An arginine, exposed on a loop just past a short helix, marks this site on Rab11, a small GTPase from Hexamita inflata. Aromatic side chains lie nearby, and a glutamate-bearing helix borders the site. The binder is a nanobody, and each chain is numbered sequentially, not by an antibody scheme. All structures and binding effects described here are predicted by computation, and none has been measured in a laboratory.

Target sequence: MNVNYKMIMIGDAAVGKTSLIYRYISNIFMDTYASTTITSFVSKRVKDINLNIWDSAGQERFKSLVPSFFRQVKTIVIVFSAEDPKSFEKSKEWYDLIQKTVTEPAQIIMVQNMIDKVQNKTVSQNILDYTKEHNMQFCQCSAKTGEGVQELFNIILSHANSIMPELKQRQEELLHTIITEERIKCSCCE

Starting nanobody: EVQLVESGGGLVQPGGSLRLSCAASGRRFSLYDMGWFRQAPGKGRELVASISSDGSRTYYPDSVEGRFTISRDNAKRMVYLQMNSLRAEDTAVYYCAAIASFEWSPPGIYWGQGTQVTVSS

A model of the two together, with the target as the first chain:
């Protein structure tokens, strides 16, 4: 029986979150995606894991719902663009919100995307200092070339495997709760 | 799927109190985080309180913290909002919401029909 593994990708709309997901799922890159054809949620089965990926797609108006929407999340990927220093500053704001509001432990990975579009791929010291200070894992990626994408998802799946007993226990507890709730509904609808 | 029916709205003077109730029917109420949202004329819906599925965690924005209290009774399938020290700016339609955030599906919100709260002298 496959276990469900919830992960969320966040970041500004122009940092290529959806392209990273599509590269991993389908091994394709498209220069342009129509927003109406890109879903905010995709699922991929990897061995015993249903990897459930939520693309926040710039839904910043839901910041007040982060405590509820991030419930049971196991990996949070914060994406910024190598082309846009402002997107890195925005990723710090997301990190601060997560630390303030998300109480369950989650793997946090910061991703610098679009490295194919810069000459110097050397990670700047301020990024290295920031991720070290906050004990974050860090990856550089290009959805266009595929560089770093498999490594990113291997890091995510490695974490999923390391907590597999917790995932299995949660799934058993959830099933028990659903069975009990169905019995209560049938007997005490009043 | 969950269905929500709000009650307890009405007209109240500034400084007064109201208690809103939300009766839930349908499947799996105890798995949902629950919230109260409000919508003033010409504005979007805003969260004013939320409570975790087991009731152990609550959240309030600064505008209502200390004045509003959310609670739930999973056995009775009820959610409540106690509103104290009401102000004119609290005038709005108040909606009960069931917040779906399961690990197997995209997040979503099921809404009730709303109940009007009017604070005026």
């Amino acid at each position: 029986m496959n276990v469900n593994y919830k992960m969320i990708m966040i970041g500004d709309a122009a940092v290529g979150k959806t392209s990273l997901i599509y590269r991993y799922i389908s091994n394709i890159f498209m220069d342009t995606y129509a927003s109406t054809t890109i879903t905010s949620f995709v699922s991929k089965r990897v061995k015993d894991i249903n990897l459930n990926i939520w693309d926040s797609a710039g839904q910043e108006r839901f910041k007040s719902l982060v405590p509820s929407f991030f419930r049971q999340v196991k990996t949070i990927v914060i994406v910024f663009s190598a082309e846009d220093p402002k997107s890195f500053e925005k990723s710090k704001e997301w990190y601060d919100l997560i630390q303030k509001t998300v109480t369950e432990p989650a793997q946090i990975i910061m991703v610098q995307n679009m490295i194919d579009k810069v000459q110097n791929k050397t990670v700047s010291q301020n990024i290295l200092d920031y991720t070290k200070e906050h004990n974050m894992q860090f990856c550089q990626c290009s959805a266009k070339t595929g560089e770093g994408v498999q490594e990113l998802f291997n890091i995510i799946l490695s974490h999923a495997n390391s907590i597999m007993p917790e995932l299995k226990q949660r799934q058993e507890e959830l099933l028990h709760t659903i069975i009990t709730e169905e019995r209560i509904k049938c007997s005490c609808c009043e | 799927e969950v269905q929500l029916v709000e009650s307890g709205g009405g007209l109240v003077q500034p400084g007064g109190s109201l208690r809103l109730s939300c009766a839930a029917s349908g499947r799996r109420f105890s798995l949902y985080d629950m919230g109260w949202f409000r919508q003033a004329p010409g504005k979007g819906r805003e969260l004013v309180a939320s409570i975790s599925s087991d009731g152990s965690r609550t959240y309030y924005p600064d505008s209502v913290e200390g004045r509003f209290t959310i609670s739930r009774d999973n056995a009775k399938r009820m959610v409540y909002l106690q509103m104290n020290s009401l102000r004119a700016e609290d005038t709005a339609v108040y909606y009960c919401a069931a917040i779906a955030s399961f690990e197997w599906s995209p997040p979503g919100i099921y809404w009730g029909q709303g109940t009007q709260v009017t604070v005026s002298s």

The arginine is R71. Each candidate is made from the template, the best design so far, and compared with it. Mutations are always in the nanobody, and the residues they contact are Rab11's.

## Candidate 1

Y59→F/E103→N alters a CDR2 tyrosine that grazes target S64 and a CDR3 glutamate that packs against N4, K6 and Q72, makes a backbone hydrogen bond with N52 and pairs with R170. The candidate scores about level with the template, which stays. F59 meets P67, while N103 keeps K6 and the backbone bond. The salt bridge may be dispensable, or F59 may compensate.

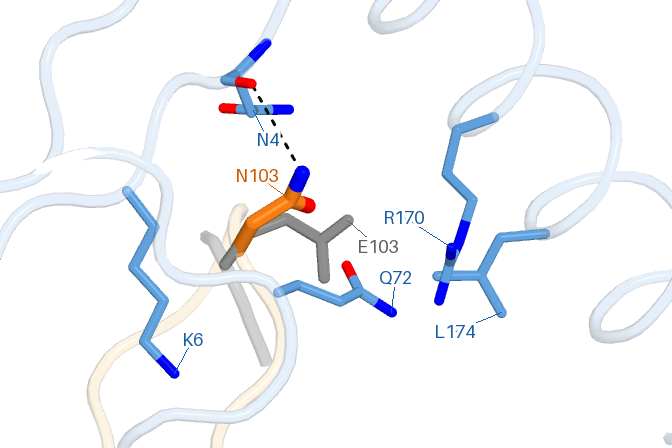
E103→N near target N4, K6, Q72 and R170, with the old side chain gray, the new one orange and target residues blue. These views use one predicted model apiece and draw its polar contacts as dashes; the text follows the consensus of the predictions, so the two can differ.

## Candidate 2

G26→F/E103→H changes the same glutamate and a CDR1 glycine that brushes target K185. Computed binding goes down. F26 finds no stable partner, and H103 hydrogen-bonds to Q72 but loses K6 and R170. Either mutation could be responsible.

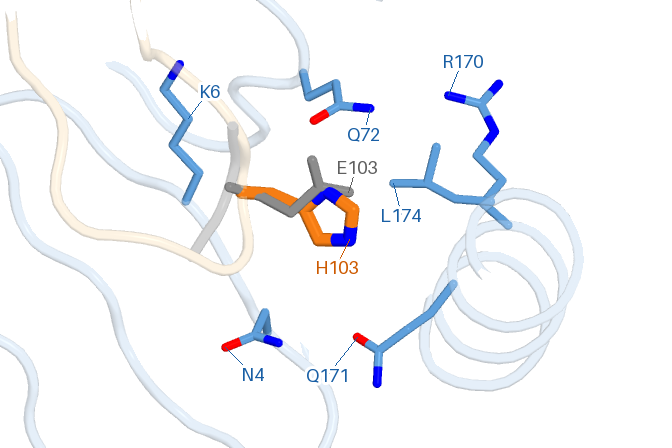
E103→H beside target N4, K6, Q72 and R170.

## Candidate 3

P106→M replaces a CDR3 proline resting on target F41. No real change is predicted, and the template stays. Methionine keeps F41 and also reaches T39, so the position seems to accept a longer side chain without rewarding it.

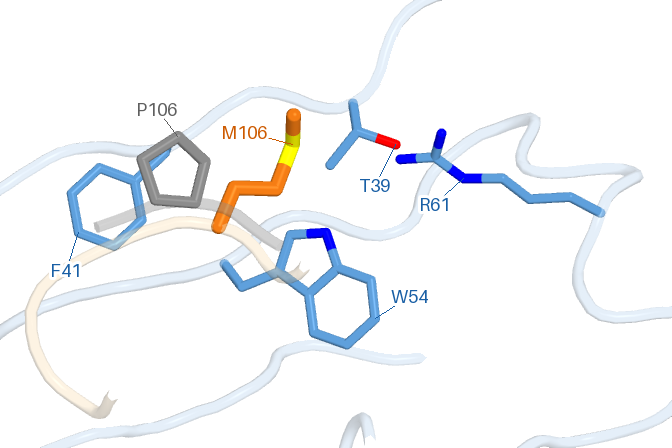
P106→M with target T39, F41 and W54.

## Candidate 4

D33→G removes a CDR1 aspartate that hydrogen-bonds to target S68 and forms a salt bridge with R71. The predicted loss is large, and the nanobody can no longer be placed with confidence. A short carboxylate serving both a hydroxyl and an arginine probably anchors the interface, and glycine can serve neither.

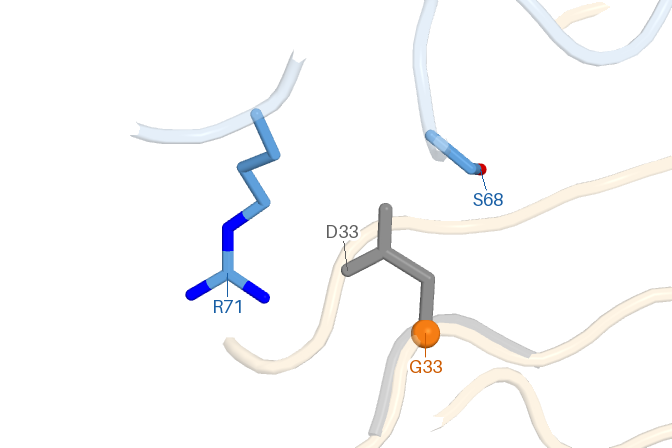
D33→G near target S68 and R71, with the variant laid onto the earlier design's pose.

## Candidate 5

W104→V shrinks a CDR3 tryptophan lying against L174 on the target's bordering helix. It scores below the template. Valine hardly reaches that leucine, which suggests that hydrophobic character is not enough here without size.

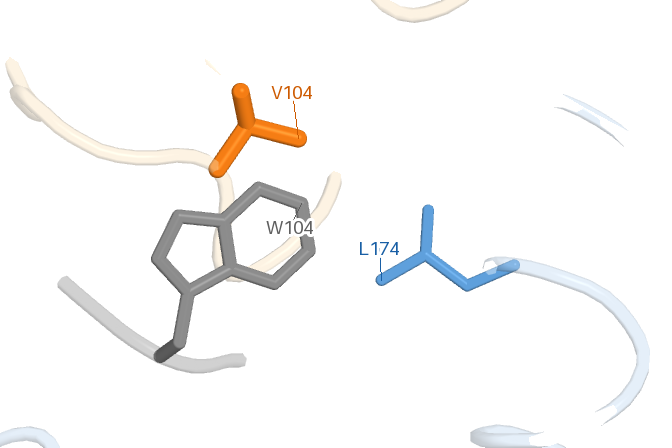
W104→V at target L174, with the old binder laid onto the new pose.

## Candidate 6

F29→V trims a CDR1 residue whose backbone hydrogen-bonds to target E181. Computed binding goes up, making this the new template. V29 only skims E181, while the framework's F37 moves from target L65 to F62 and V66, and its E46 meets K63. Those shifts also appear in candidate 1, so the contacts do not readily explain the gain.

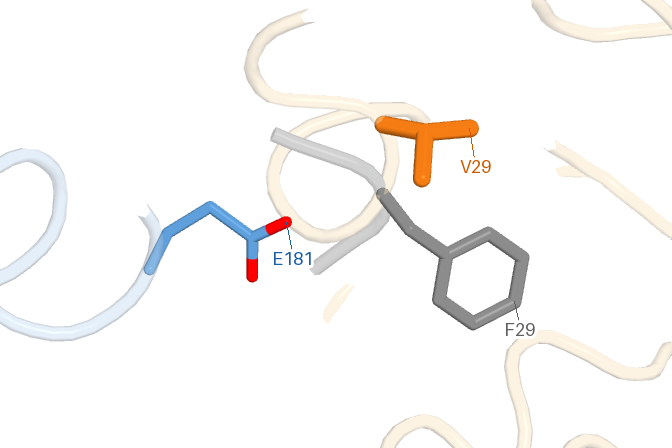
F29→V near target E181.

## Candidate 7

G108→R adds a long, charged side chain in CDR3, where glycine makes only glancing contact with target F69. The score is essentially unchanged, and the mutation is not kept. The arginine has no lasting partner and may simply face solvent.

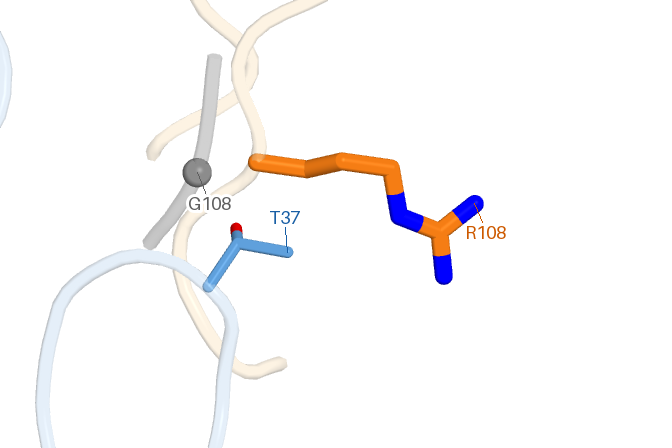
G108→R near target T37.

## Candidate 8

I99→H/E103→N combines the earlier asparagine, in place of the glutamate paired with R170, with a change to the CDR3 isoleucine packed on target S68 and F69. The candidate scores far below the template and has no reliable pose. Since N103 was tolerated in candidate 1, suspicion falls on H99, a polar ring that may fit poorly against F69.

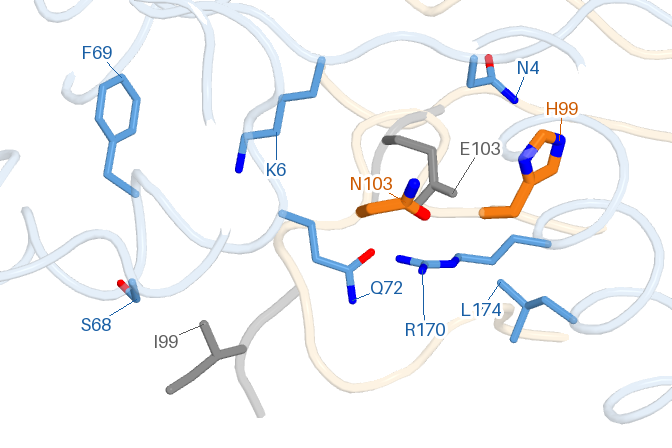
I99→H/E103→N among target K6, S68, F69, Q72 and R170.

## Candidate 9

S30→I/D33→R replaces two CDR1 residues, a serine hydrogen-bonded to target E181 and the aspartate that holds S68 and R71. Computed binding drops sharply, and no convincing complex forms. Putting a positive charge opposite R71 is the likely cause, consistent with candidate 4, although I30 may contribute.

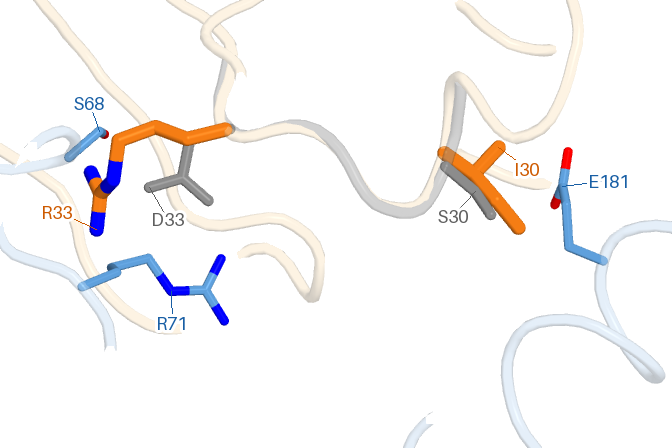
S30→I/D33→R near target S68, R71 and E181, with the variant laid onto the earlier design's pose.

## Candidate 10

L31→V/I109→T changes a CDR1 leucine lying on target T177 and I178 and a CDR3 isoleucine lying on F62 and F69. A large predicted loss follows. V31 leaves the helix and makes a backbone hydrogen bond with R71, T109 scarcely meets F69, and the framework's F37 loses F62. Two hydrophobic patches are uncovered at once, so this candidate alone cannot say which matters more.

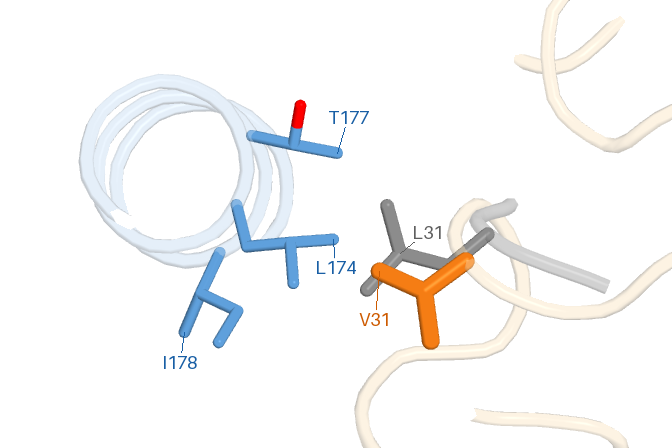
L31→V beside target L174, T177 and I178.

## Candidate 11

L31→Q/S50→N again replaces the leucine on T177 and I178, along with a CDR2 serine that has no regular partner. This candidate scores above the template and takes its place. N50 hydrogen-bonds to both the backbone and side chain of target S68, plausibly because an amide reaches farther than a hydroxyl, though the two mutations share the credit. Q31 gives up the helix packing for a backbone bond with R71, just as V31 did, which points to I109→T as the likelier problem in candidate 10.

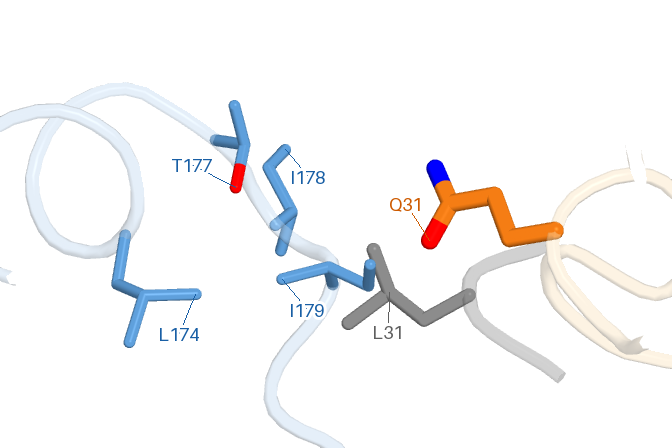
L31→Q beside target L174, T177 and I178.

## Candidate 12

R27→H/E103→H swaps a CDR1 arginine, now without a steady contact, and the glutamate paired with target R170. Computed binding falls steeply. The nanobody shifts, H27 remains unengaged, and H103 again trades the salt bridge for hydrogen bonds to Q72. Both candidates carrying H103 fare poorly. Because asparagine was tolerated, the ring's shape is a better suspect than the missing charge.

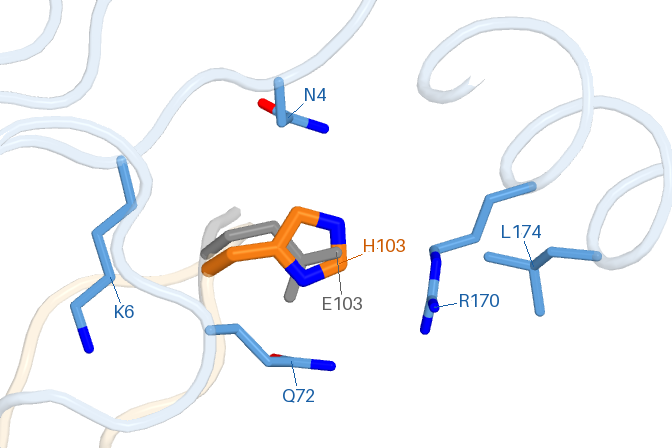
E103→H among target N4, K6, Q72 and R170.

## Candidate 13

R27→K/S53→T makes conservative changes to that unengaged arginine and to a CDR2 serine at the fringe of target R71. There is neither a predicted gain nor a loss to speak of, so the template stands. K27 is also unpartnered and T53 remains marginal, as expected of similar residues at the interface's edge.

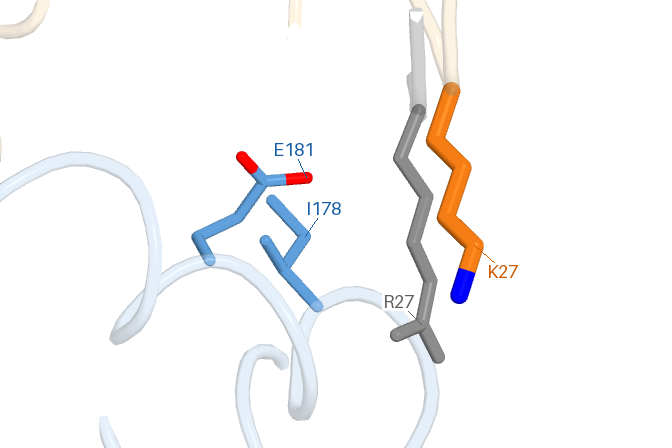
R27→K near target I178 and E181.

## Candidate 14

A100→G/W104→D alters a CDR3 alanine with no stable target contact and the tryptophan covering L174. It scores well below the template, by a large margin. The pose moves, D104 pairs with R71, G100 grazes W54, and the nanobody's S101 loses its bond to the S68 backbone. The new salt bridge apparently cannot make up for the lost ring, though glycine may also loosen the loop.

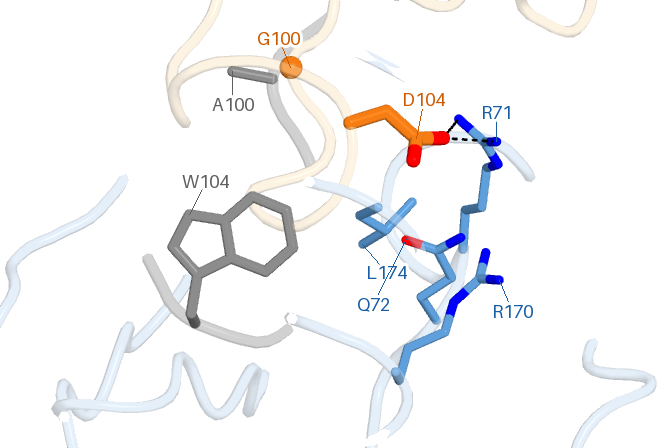
A100→G/W104→D near target R71, R170 and L174, with the old binder laid onto the new pose.

## Candidate 15

Y59→R/S101→D puts charges at two positions. The CDR2 tyrosine now packs on target P67 and T101, while the CDR3 serine sits against W54 and F69 and hydrogen-bonds to the S68 backbone. The predicted loss is severe, leaving no trustworthy pose. A carboxylate would be costly to bury beside aromatic rings and cannot donate a hydrogen bond, but R59 may also be at fault.

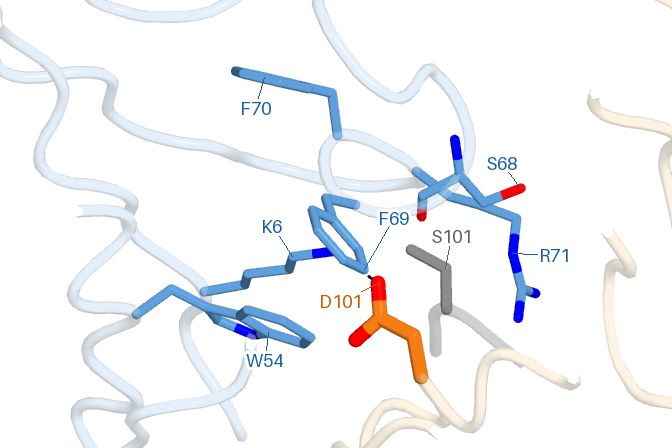
S101→D among target K6, W54, S68 and F69.

## Candidate 16

S52→W/P106→A enlarges a CDR2 serine that lacks a steady partner and reduces the proline on target F41. Computed binding rises, and both mutations enter the template. W52 packs against R71, A106 retains F41, and the nanobody's W104 adds a contact with N4. An indole suits the flat, charged end of an arginine and may explain the gain, though neither mutation is tested alone.

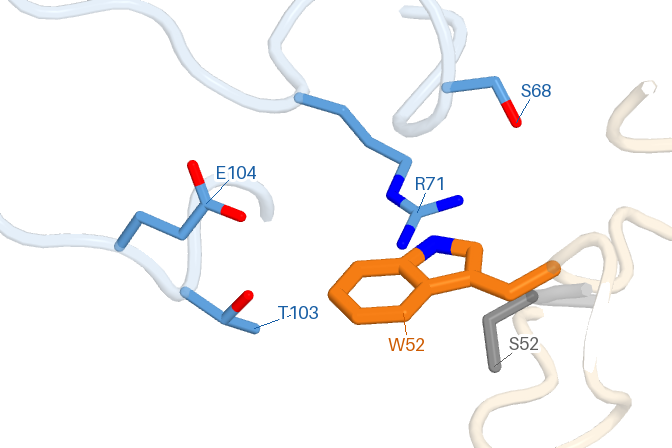
S52→W beside target S68, R71 and T103.

## Candidate 17

W52→T/S105→P takes that tryptophan off target R71 and puts proline in place of a CDR3 serine that lightly touches F41 and W54. The result is a large predicted loss. T52 still meets R71 and P105 brushes F41 and N52, but the pose shifts and the nanobody's E103 loses K6, Q72 and its backbone bond. Earlier templates managed with a small residue at 52, so proline probably distorts CDR3, on top of any cost of losing the indole.

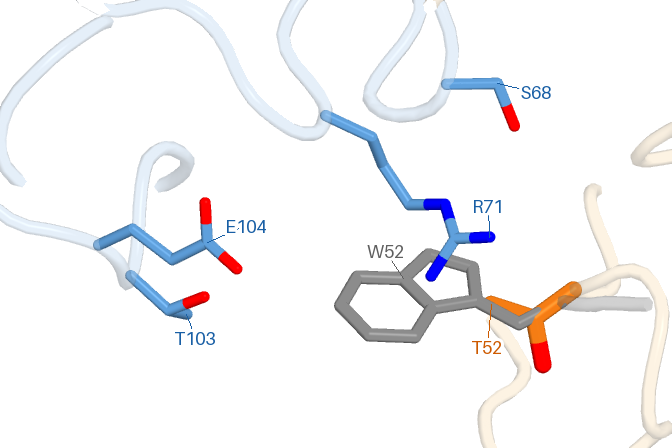
W52→T beside target S68, R71 and T103.

## Candidate 18

N50→S/E103→D reverts the asparagine bonded to target S68 and shortens the glutamate paired with R170. The candidate scores below the template. D103 preserves the glutamate's contacts, whereas S50 loses both hydrogen bonds, so the reversion is the likelier cause.

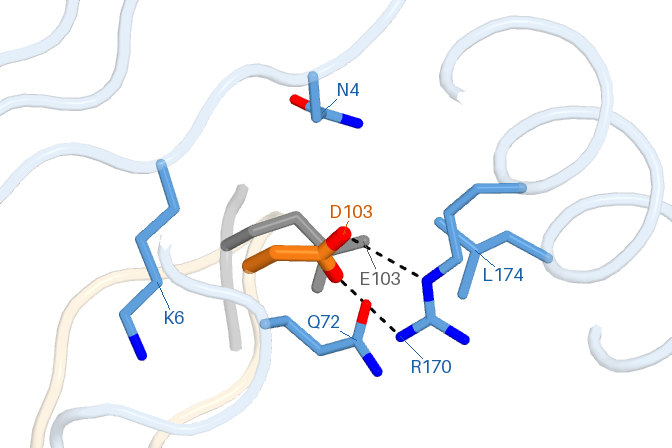
E103→D among target K6, Q72 and R170.

## The final design

Candidate 16 is the best overall and scores far above the starting nanobody, with a confidently predicted interface. It carries F29→V/L31→Q/S50→N/S52→W/P106→A, and in this model Q31 hydrogen-bonds to target E181.

Final nanobody: EVQLVESGGGLVQPGGSLRLSCAASGRRVSQYDMGWFRQAPGKGRELVANIWSDGSRTYYPDSVEGRFTISRDNAKRMVYLQMNSLRAEDTAVYYCAAIASFEWSAPGIYWGQGTQVTVSS

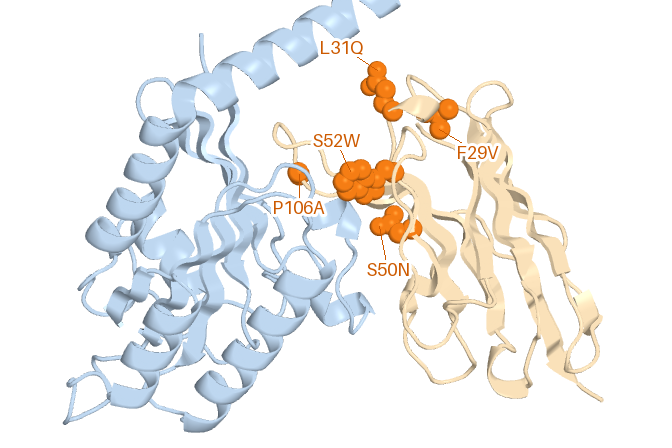
The final complex, with Rab11 pale blue, the nanobody pale orange and the side chains that differ from the start as orange spheres.

The predictions favor a binder that surrounds target S68 and R71, with an aspartate at 33 engaging both, an amide at 50 bonding to S68 and probably an aromatic ring at 52 against R71. The target's aromatic patch of F41, W54, F62 and F69 appears to want uncharged partners: isoleucines at 99 and 109, serine at 101, and the untested F37 and P107. Target L174 favors a large hydrophobic side chain at 104. Position 103 does best with glutamate, and perhaps aspartate or asparagine, keeping its backbone bond to target N52. Valine is preferred to phenylalanine at 29, while 53, 106 and 108 show some latitude.

The predictions argue most directly against removing the acid at 33 or shrinking 104. Evidence from paired mutations also weighs against a positive charge at 33, polar residues at 99 or 109, an acid at 101 or 104, histidine at 103 and proline at 105.